# A nanobody against YgiN, side chain by side chain

Our target was the quinol monooxygenase YgiN from Gallaecimonas pentaromativorans.

Target sequence: MHEELAVVATIVAEQGFEAEVLAALKAVELKTQDEDGCLYYHLYRDSADSTRLVMLERWRDQAALDAHIAAAPFQALAQALEGKAQLQVTTLSREP

Starting nanobody, numbered sequentially along the chain: EVQLVESGGGLVQAGGSLRLSCVASGITLSNRILAWYRQPPGNERDWVATIFESGTKYADSVKGRFTVSRDNAKNTLYLQMNSLEPEDTATYYCWDLNNNIWGQGTLVTVSS

Backbone model:
């Protein structure tokens, strides 16, 4: 039994790219729902800072997360965000 | 600040080999998720390969010909490209997923 992983991805669009970045994030949110090992994958907006978007994710194990990162939906997101957003990604293990 | 710099591109005949380097400064490359992408002339940027702490994944178009490796002592990511084809002509970029940092790219031209 593999340990579940959580991911917090924070996204802030560069000026003028807000709608494009949001659309790209919504597209990956939709397509990722069907990926093997995806337990949770939803986009949120920071209620205290409307310029910050957050993708909250839960993955069955490391192999599932690695497969997601190599999959076409994530690759398309990476291409779409290049030069258009600040992205920070943190992978978390549950504290025992 | 964090910077990634690619090098090793150039002109090579079909069937040849090149080794690209991506040298990092401002971060340590160990334990990071790093990738190679390429942008053929007039086309969108395409995924090539990703190296994880636990292994490597490759695009189908490069499997068996390209190998990604990491040298932690030199803080460098490598892309060994063998059996090059004209379709491999592109600007090659390295990418640090965790910080969303891209290098400036290195041009590879494969002639027939």

All structures and binding effects here are model predictions, not experimental measurements.

## CDR2 and CDR3

Let's begin with K57->R + N99->H, which ranked worse than the starting design. In the binder's CDR2, K57 had rested against target D66 and A70, while N99 in CDR3 had hydrogen-bonded to target Q88. The variant could not be placed reliably on the target, so we cannot tell what either new side chain did.

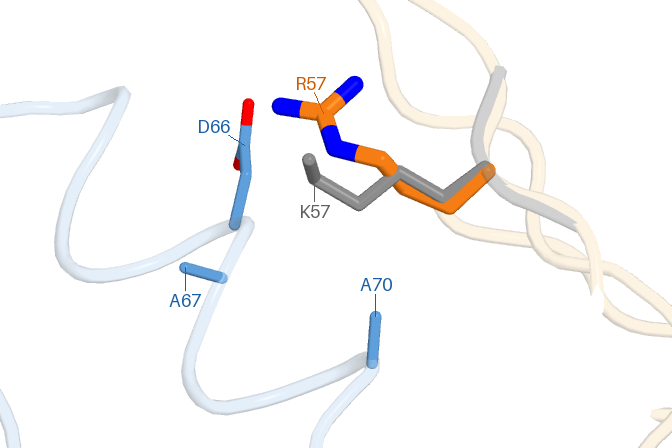
K57->R overlaid on the earlier pose, with the old side chain gray, the new one orange, and target D66, A67 and A70 blue. Here and below, any dashes link polar atoms that lie close in one sampled model; the discussion ignores those that don't recur across predictions.

With W95->Q, predicted binding was weaker. This CDR3 tryptophan had lain against F74 and A78 on a target helix. No dependable pose emerged, but a smaller, polar glutamine would plausibly cover that greasy surface less well.

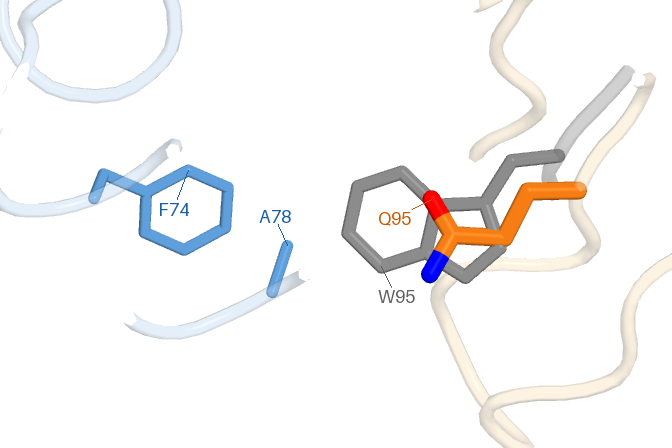
W95->Q beside target F74 and A78.

L97->I, also in CDR3, gave a poorer predicted binder. Leucine had touched target I69, F74 and V89, spanning helical and strand residues. Isoleucine is similarly hydrophobic but branches closer to the backbone, so shape may have mattered, although the variant's placement was uncertain.

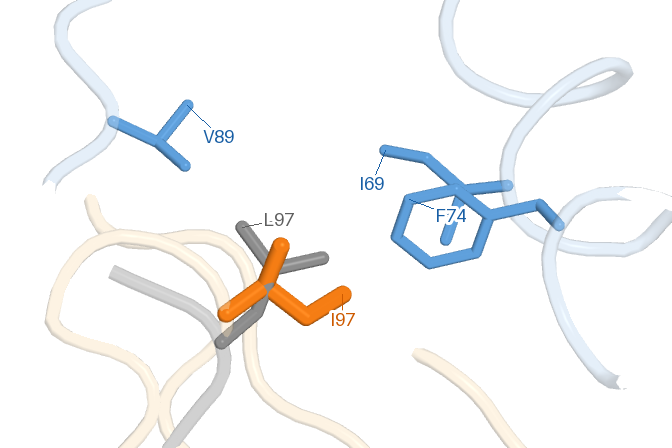
L97->I among target I69, F74 and V89.

Next, L97->D + N98->S ranked worse than the start. It put a charge where leucine had met that hydrophobic patch, and replaced an asparagine that had hydrogen-bonded to the backbone of target V89. Burying aspartate is usually costly, but with paired substitutions and no trustworthy pose, that explanation remains a guess.

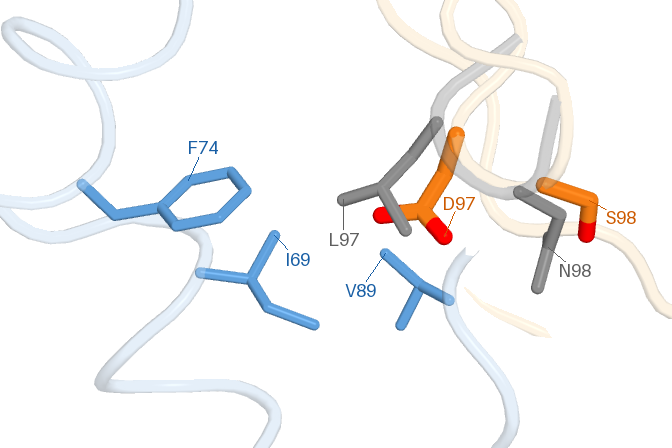
L97->D + N98->S overlaid on the earlier pose, near target I69, F74 and V89.

E53->L + L97->F + N99->T ranked far better and became the running best. Binder position 53, in CDR2, made no consistent target contact before or after. F97 kept leucine's partners, target I69, F74 and V89, while T99 gave up the hydrogen bond to target Q88 and only grazed that residue and L87.

Around them, binder W95 reached target I69 and binder N100 engaged target A78, while some contacts with target D66 and A70 disappeared. The larger ring may have filled the patch better, but we cannot separate its contribution from the others.

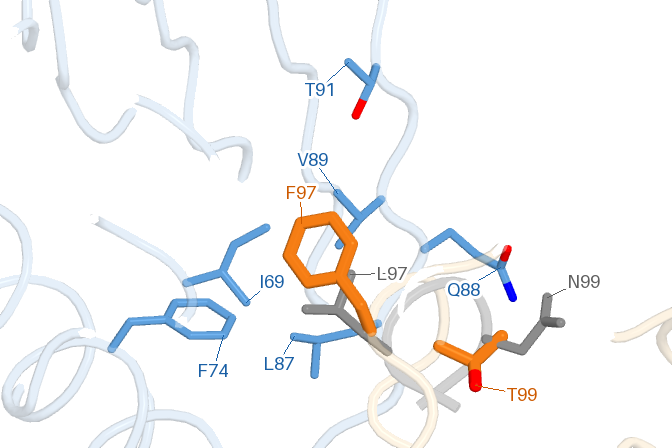
L97->F + N99->T with target I69, F74, L87, Q88 and V89.

On that background, F97->Y strengthened predicted binding and was carried forward. Tyrosine met the same target residues, I69, F74 and V89. No new hydrogen bond appeared for its hydroxyl, so the contacts do not explain the gain.

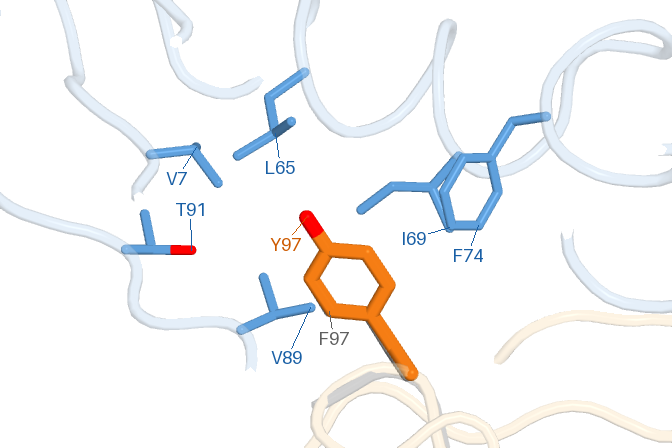
F97->Y surrounded by target V7, L65, I69, F74, V89 and T91.

## The helical surface and the neighboring strand

I33->S + F52->Y + N100->Q produced a far poorer predicted binder than the running best. I33 in CDR1 had touched target I69, and F52 in CDR2 had covered target D66 and I69. N100 in CDR3 had sat against target A78 and L87, hydrogen-bonding to the A78 backbone. Without a reliable new pose, the cause was unclear.

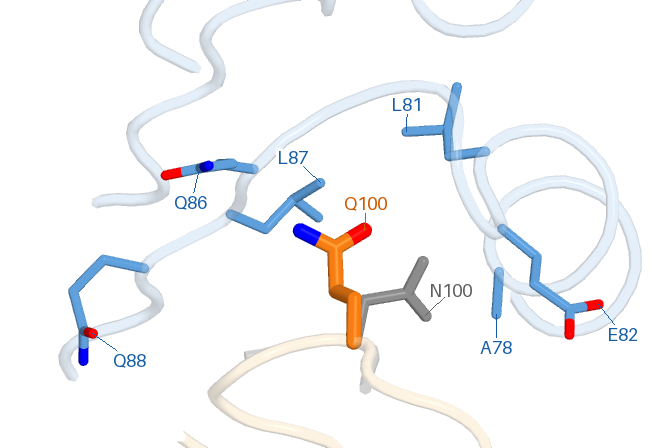
N100->Q overlaid on the earlier pose, near target A78, L81, E82 and L87.

What about F52->Y alone? It too ranked far worse. Tyrosine stayed against target D66 and hydrogen-bonded to its backbone, but lost target I69, and binder R45 lost a backbone hydrogen bond to target Q79. The hydroxyl may have drawn the ring away from a useful hydrophobic contact.

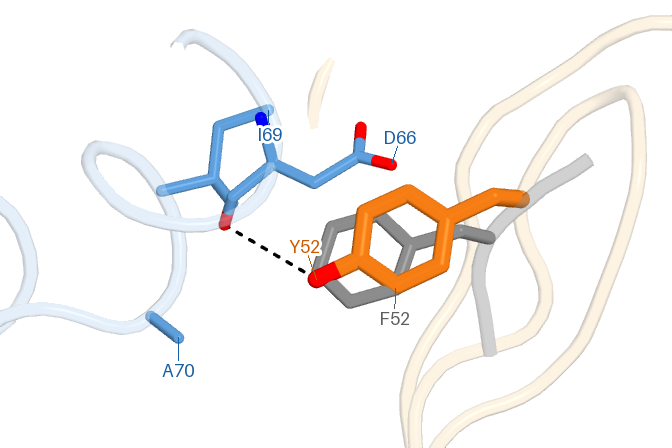
F52->Y beside target D66, I69 and A70.

Back in CDR3, Y97->R weakened predicted binding. Arginine still reached target I69 and V89 and added a hydrogen bond to target T91, but no longer met F74. Next door, binder N98 traded a hydrogen bond for packing against target V89. A flexible, charged chain apparently suited this patch less well than a ring.

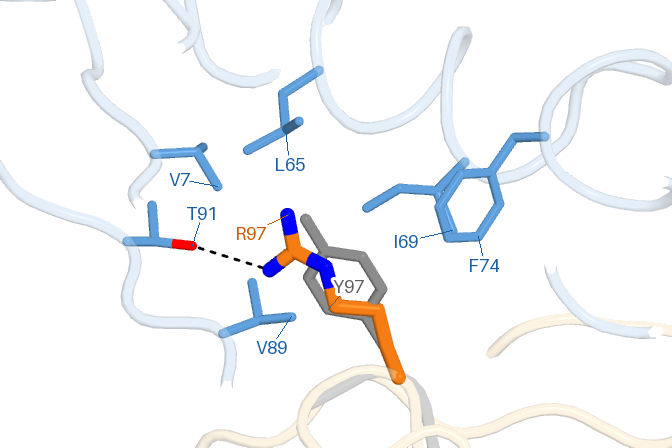
Y97->R with target I69, F74, V89 and T91.

Predicted binding was far weaker for F52->Y + Y97->N + N100->R. The variant removed the ring facing target I69, F74 and V89, put a charge at the position beside target A78 and L87, and had no convincing pose. Since F52->Y was already very costly alone, we learn little about the other substitutions.

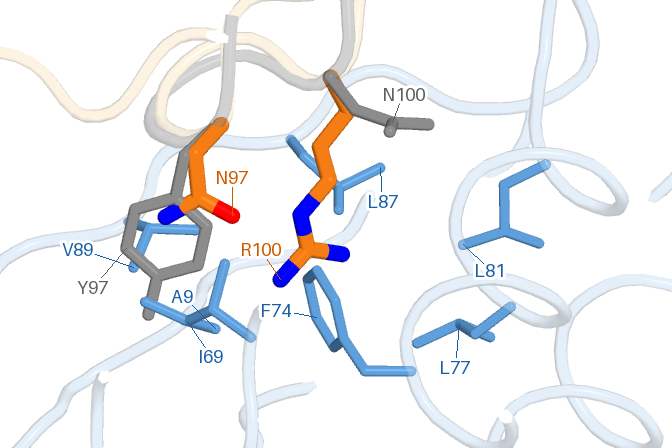
Y97->N + N100->R overlaid on the earlier pose, near target I69, F74, L87 and V89.

F52->I ranked far worse than the running best. Isoleucine touched target Q62 and D66, whereas phenylalanine had touched D66 and I69. Being hydrophobic was apparently insufficient here, and the ring's reach and flat shape probably counted too.

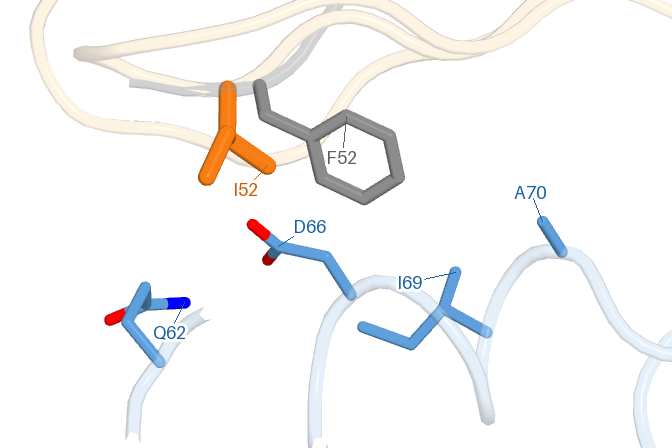
F52->I near target Q62, D66, I69 and A70.

W95->Y + N98->L made a much poorer predicted binder. The smaller Y95 retained target F74 and A78 but lost I69. L98 kept the main-chain hydrogen bond with target V89 and replaced asparagine's additional bond with packing, while binder N100 stopped nestling against target A78. Either substitution could have been responsible.

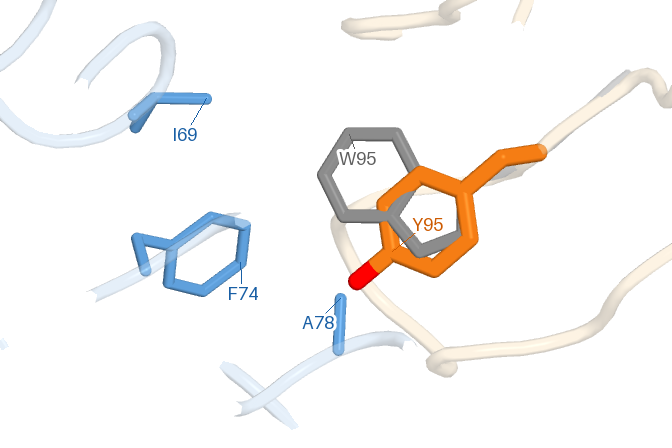
W95->Y facing target I69, F74 and A78.

With I33->F + F52->K, predicted binding was again far weaker. F33 maintained the contact with target I69, while K52 exchanged the ring's packing for a salt bridge to target D66. At target Q75, a hydrogen bond from binder Y37 appeared and contact with binder W47 vanished. The charge pair, perhaps exposed to water, seemingly could not offset the losses.

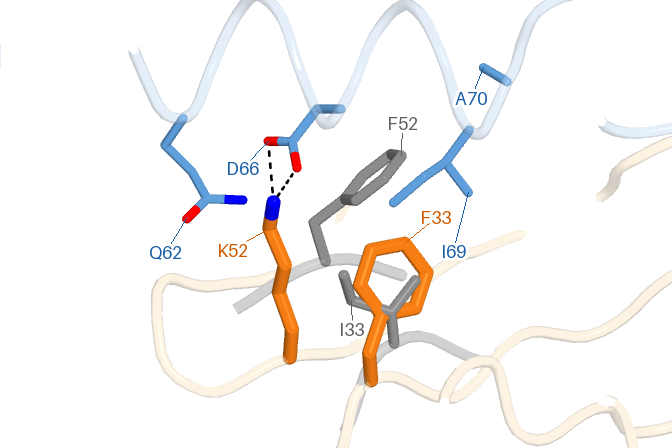
I33->F + F52->K with target Q62, D66, I69 and A70.

## CDR3 along the strand, CDR2 beside target D66

Y97->F + N98->Y + T99->H ranked worse. F97 held the same hydrophobic partners, Y98 retained only the main-chain hydrogen bond with target V89, and H99 leaned on target Q88, which threonine had merely brushed. Remember that tyrosine had outranked phenylalanine at binder position 97, so that reversal might account for the decline.

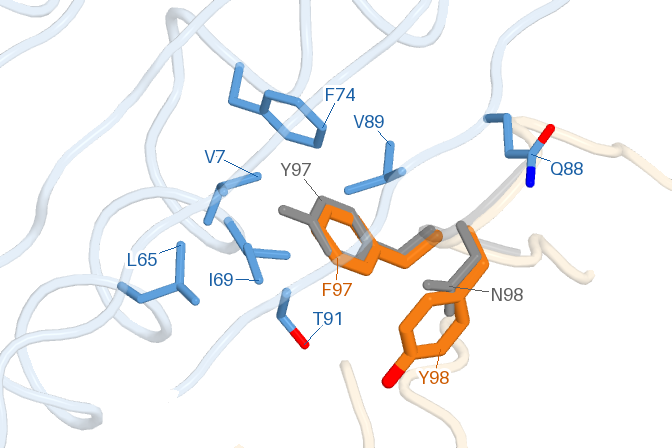
Y97->F + N98->Y near target I69, F74, Q88 and V89.

A far poorer predicted binder came from F52->R + N98->S + T99->V. S98 preserved the hydrogen bonding to target V89, and V99 remained at the fringe. R52 touched target Q62 and formed a salt bridge with D66, but both it and binder I33 lost target I69, and binder W47 lost target Q75. That points toward position 52 without isolating it.

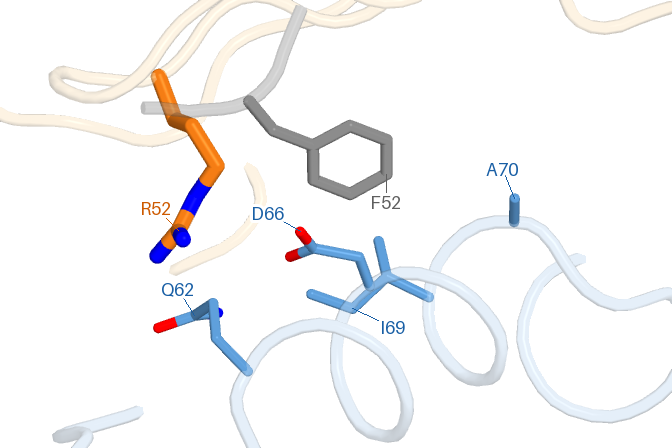
F52->R beside target Q62, D66, I69 and A70.

F52->K + K57->V + N98->M likewise ranked far worse. K52 paired with target D66 and left I69, V57 lost lysine's faint contact with target A67 and A70, and M98 kept just the main-chain bond to target V89. Once again, a salt bridge at binder position 52 did not rescue the variant.

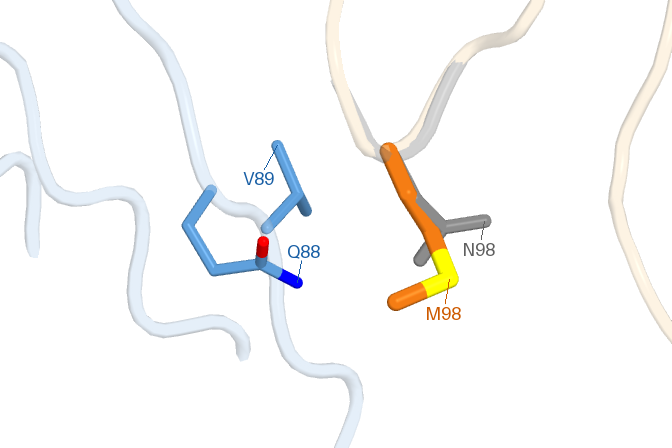
N98->M alongside target Q88 and V89.

F52->S on its own weakened predicted binding. Serine gave up the ring's packing on target D66 and I69 and hydrogen-bonded to D66 instead. Nearby, binder S54 also bonded to that aspartate and touched target Q62, which may explain why the penalty was smaller than with tyrosine or isoleucine.

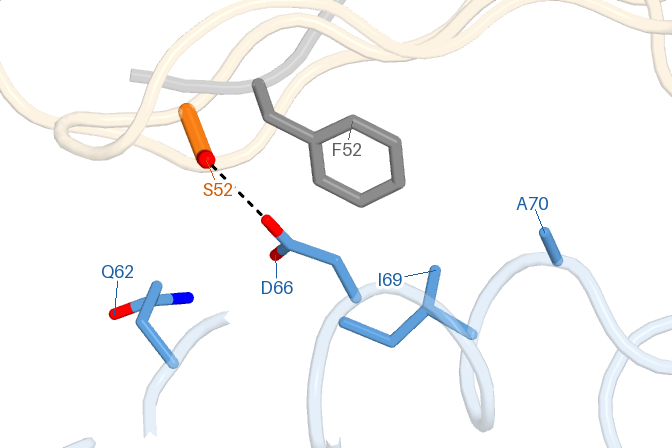
F52->S with target Q62, D66, I69 and A70.

N98->F + N100->F gave stronger predicted binding and became the running best. F98 kept the main-chain bond with target V89 and lay against it, in place of asparagine's extra hydrogen bond. F100 surrendered the bond to the backbone of target A78, but settled among target F74, L77, A78, L81, L87 and V89.

Elsewhere, binder W95 lost target I69, and binder W102 lost target Q79. Filling the hydrophobic space between helix and strand plausibly outweighed those losses, though neither substitution was tested alone.

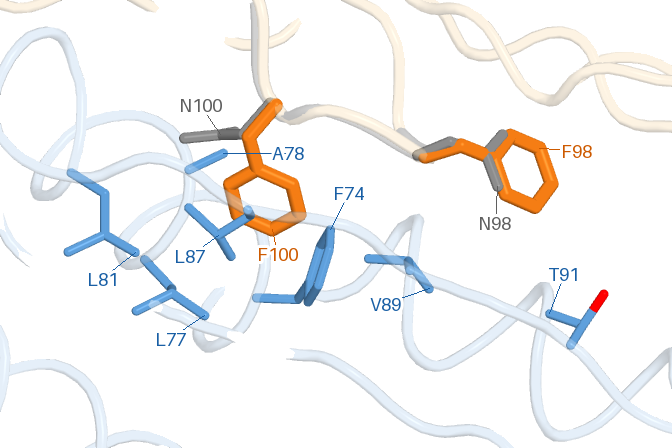
N98->F + N100->F among target F74, L77, A78, L81, L87 and V89.

## The whole interface

That variant was the best overall and ranked far better than the start, with a confidently predicted interface. It carried E53->L + L97->Y + N98->F + N99->T + N100->F.

Final sequence: EVQLVESGGGLVQAGGSLRLSCVASGITLSNRILAWYRQPPGNERDWVATIFLSGTKYADSVKGRFTVSRDNAKNTLYLQMNSLEPEDTATYYCWDYFTFIWGQGTLVTVSS

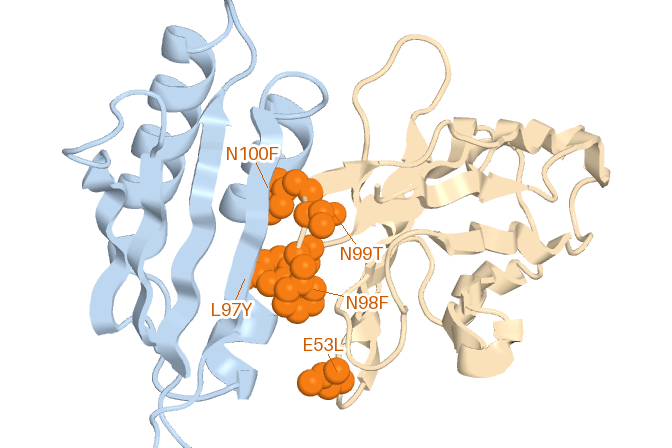
The final complex, with the target pale blue, the binder pale orange, and side chains that differ from the start as orange spheres.

So what does this target want? The predictions favored an aromatic CDR3 spread over its hydrophobic surface. That meant tryptophan at binder position 95 against target F74 and A78, and a ring at 97, preferably tyrosine, against target I69, F74 and V89. Phenylalanines at binder positions 98 and 100 were favored as a pair, the first holding a main-chain bond to the target strand and the second reaching between strand and helix.

In CDR2, the predictions favored keeping F52, since every replacement with a reliable pose lost its contact with target I69. Binder I33 also met that residue, while the framework supplied Y37 and W47 against target Q75, W102 against target A78 and E82, and a salt bridge from R45 to target E82.

What the predictions argued against was shrinking W95, placing a charge at binder position 97, or trading the packing of F52 for a hydrogen bond or salt bridge to target D66.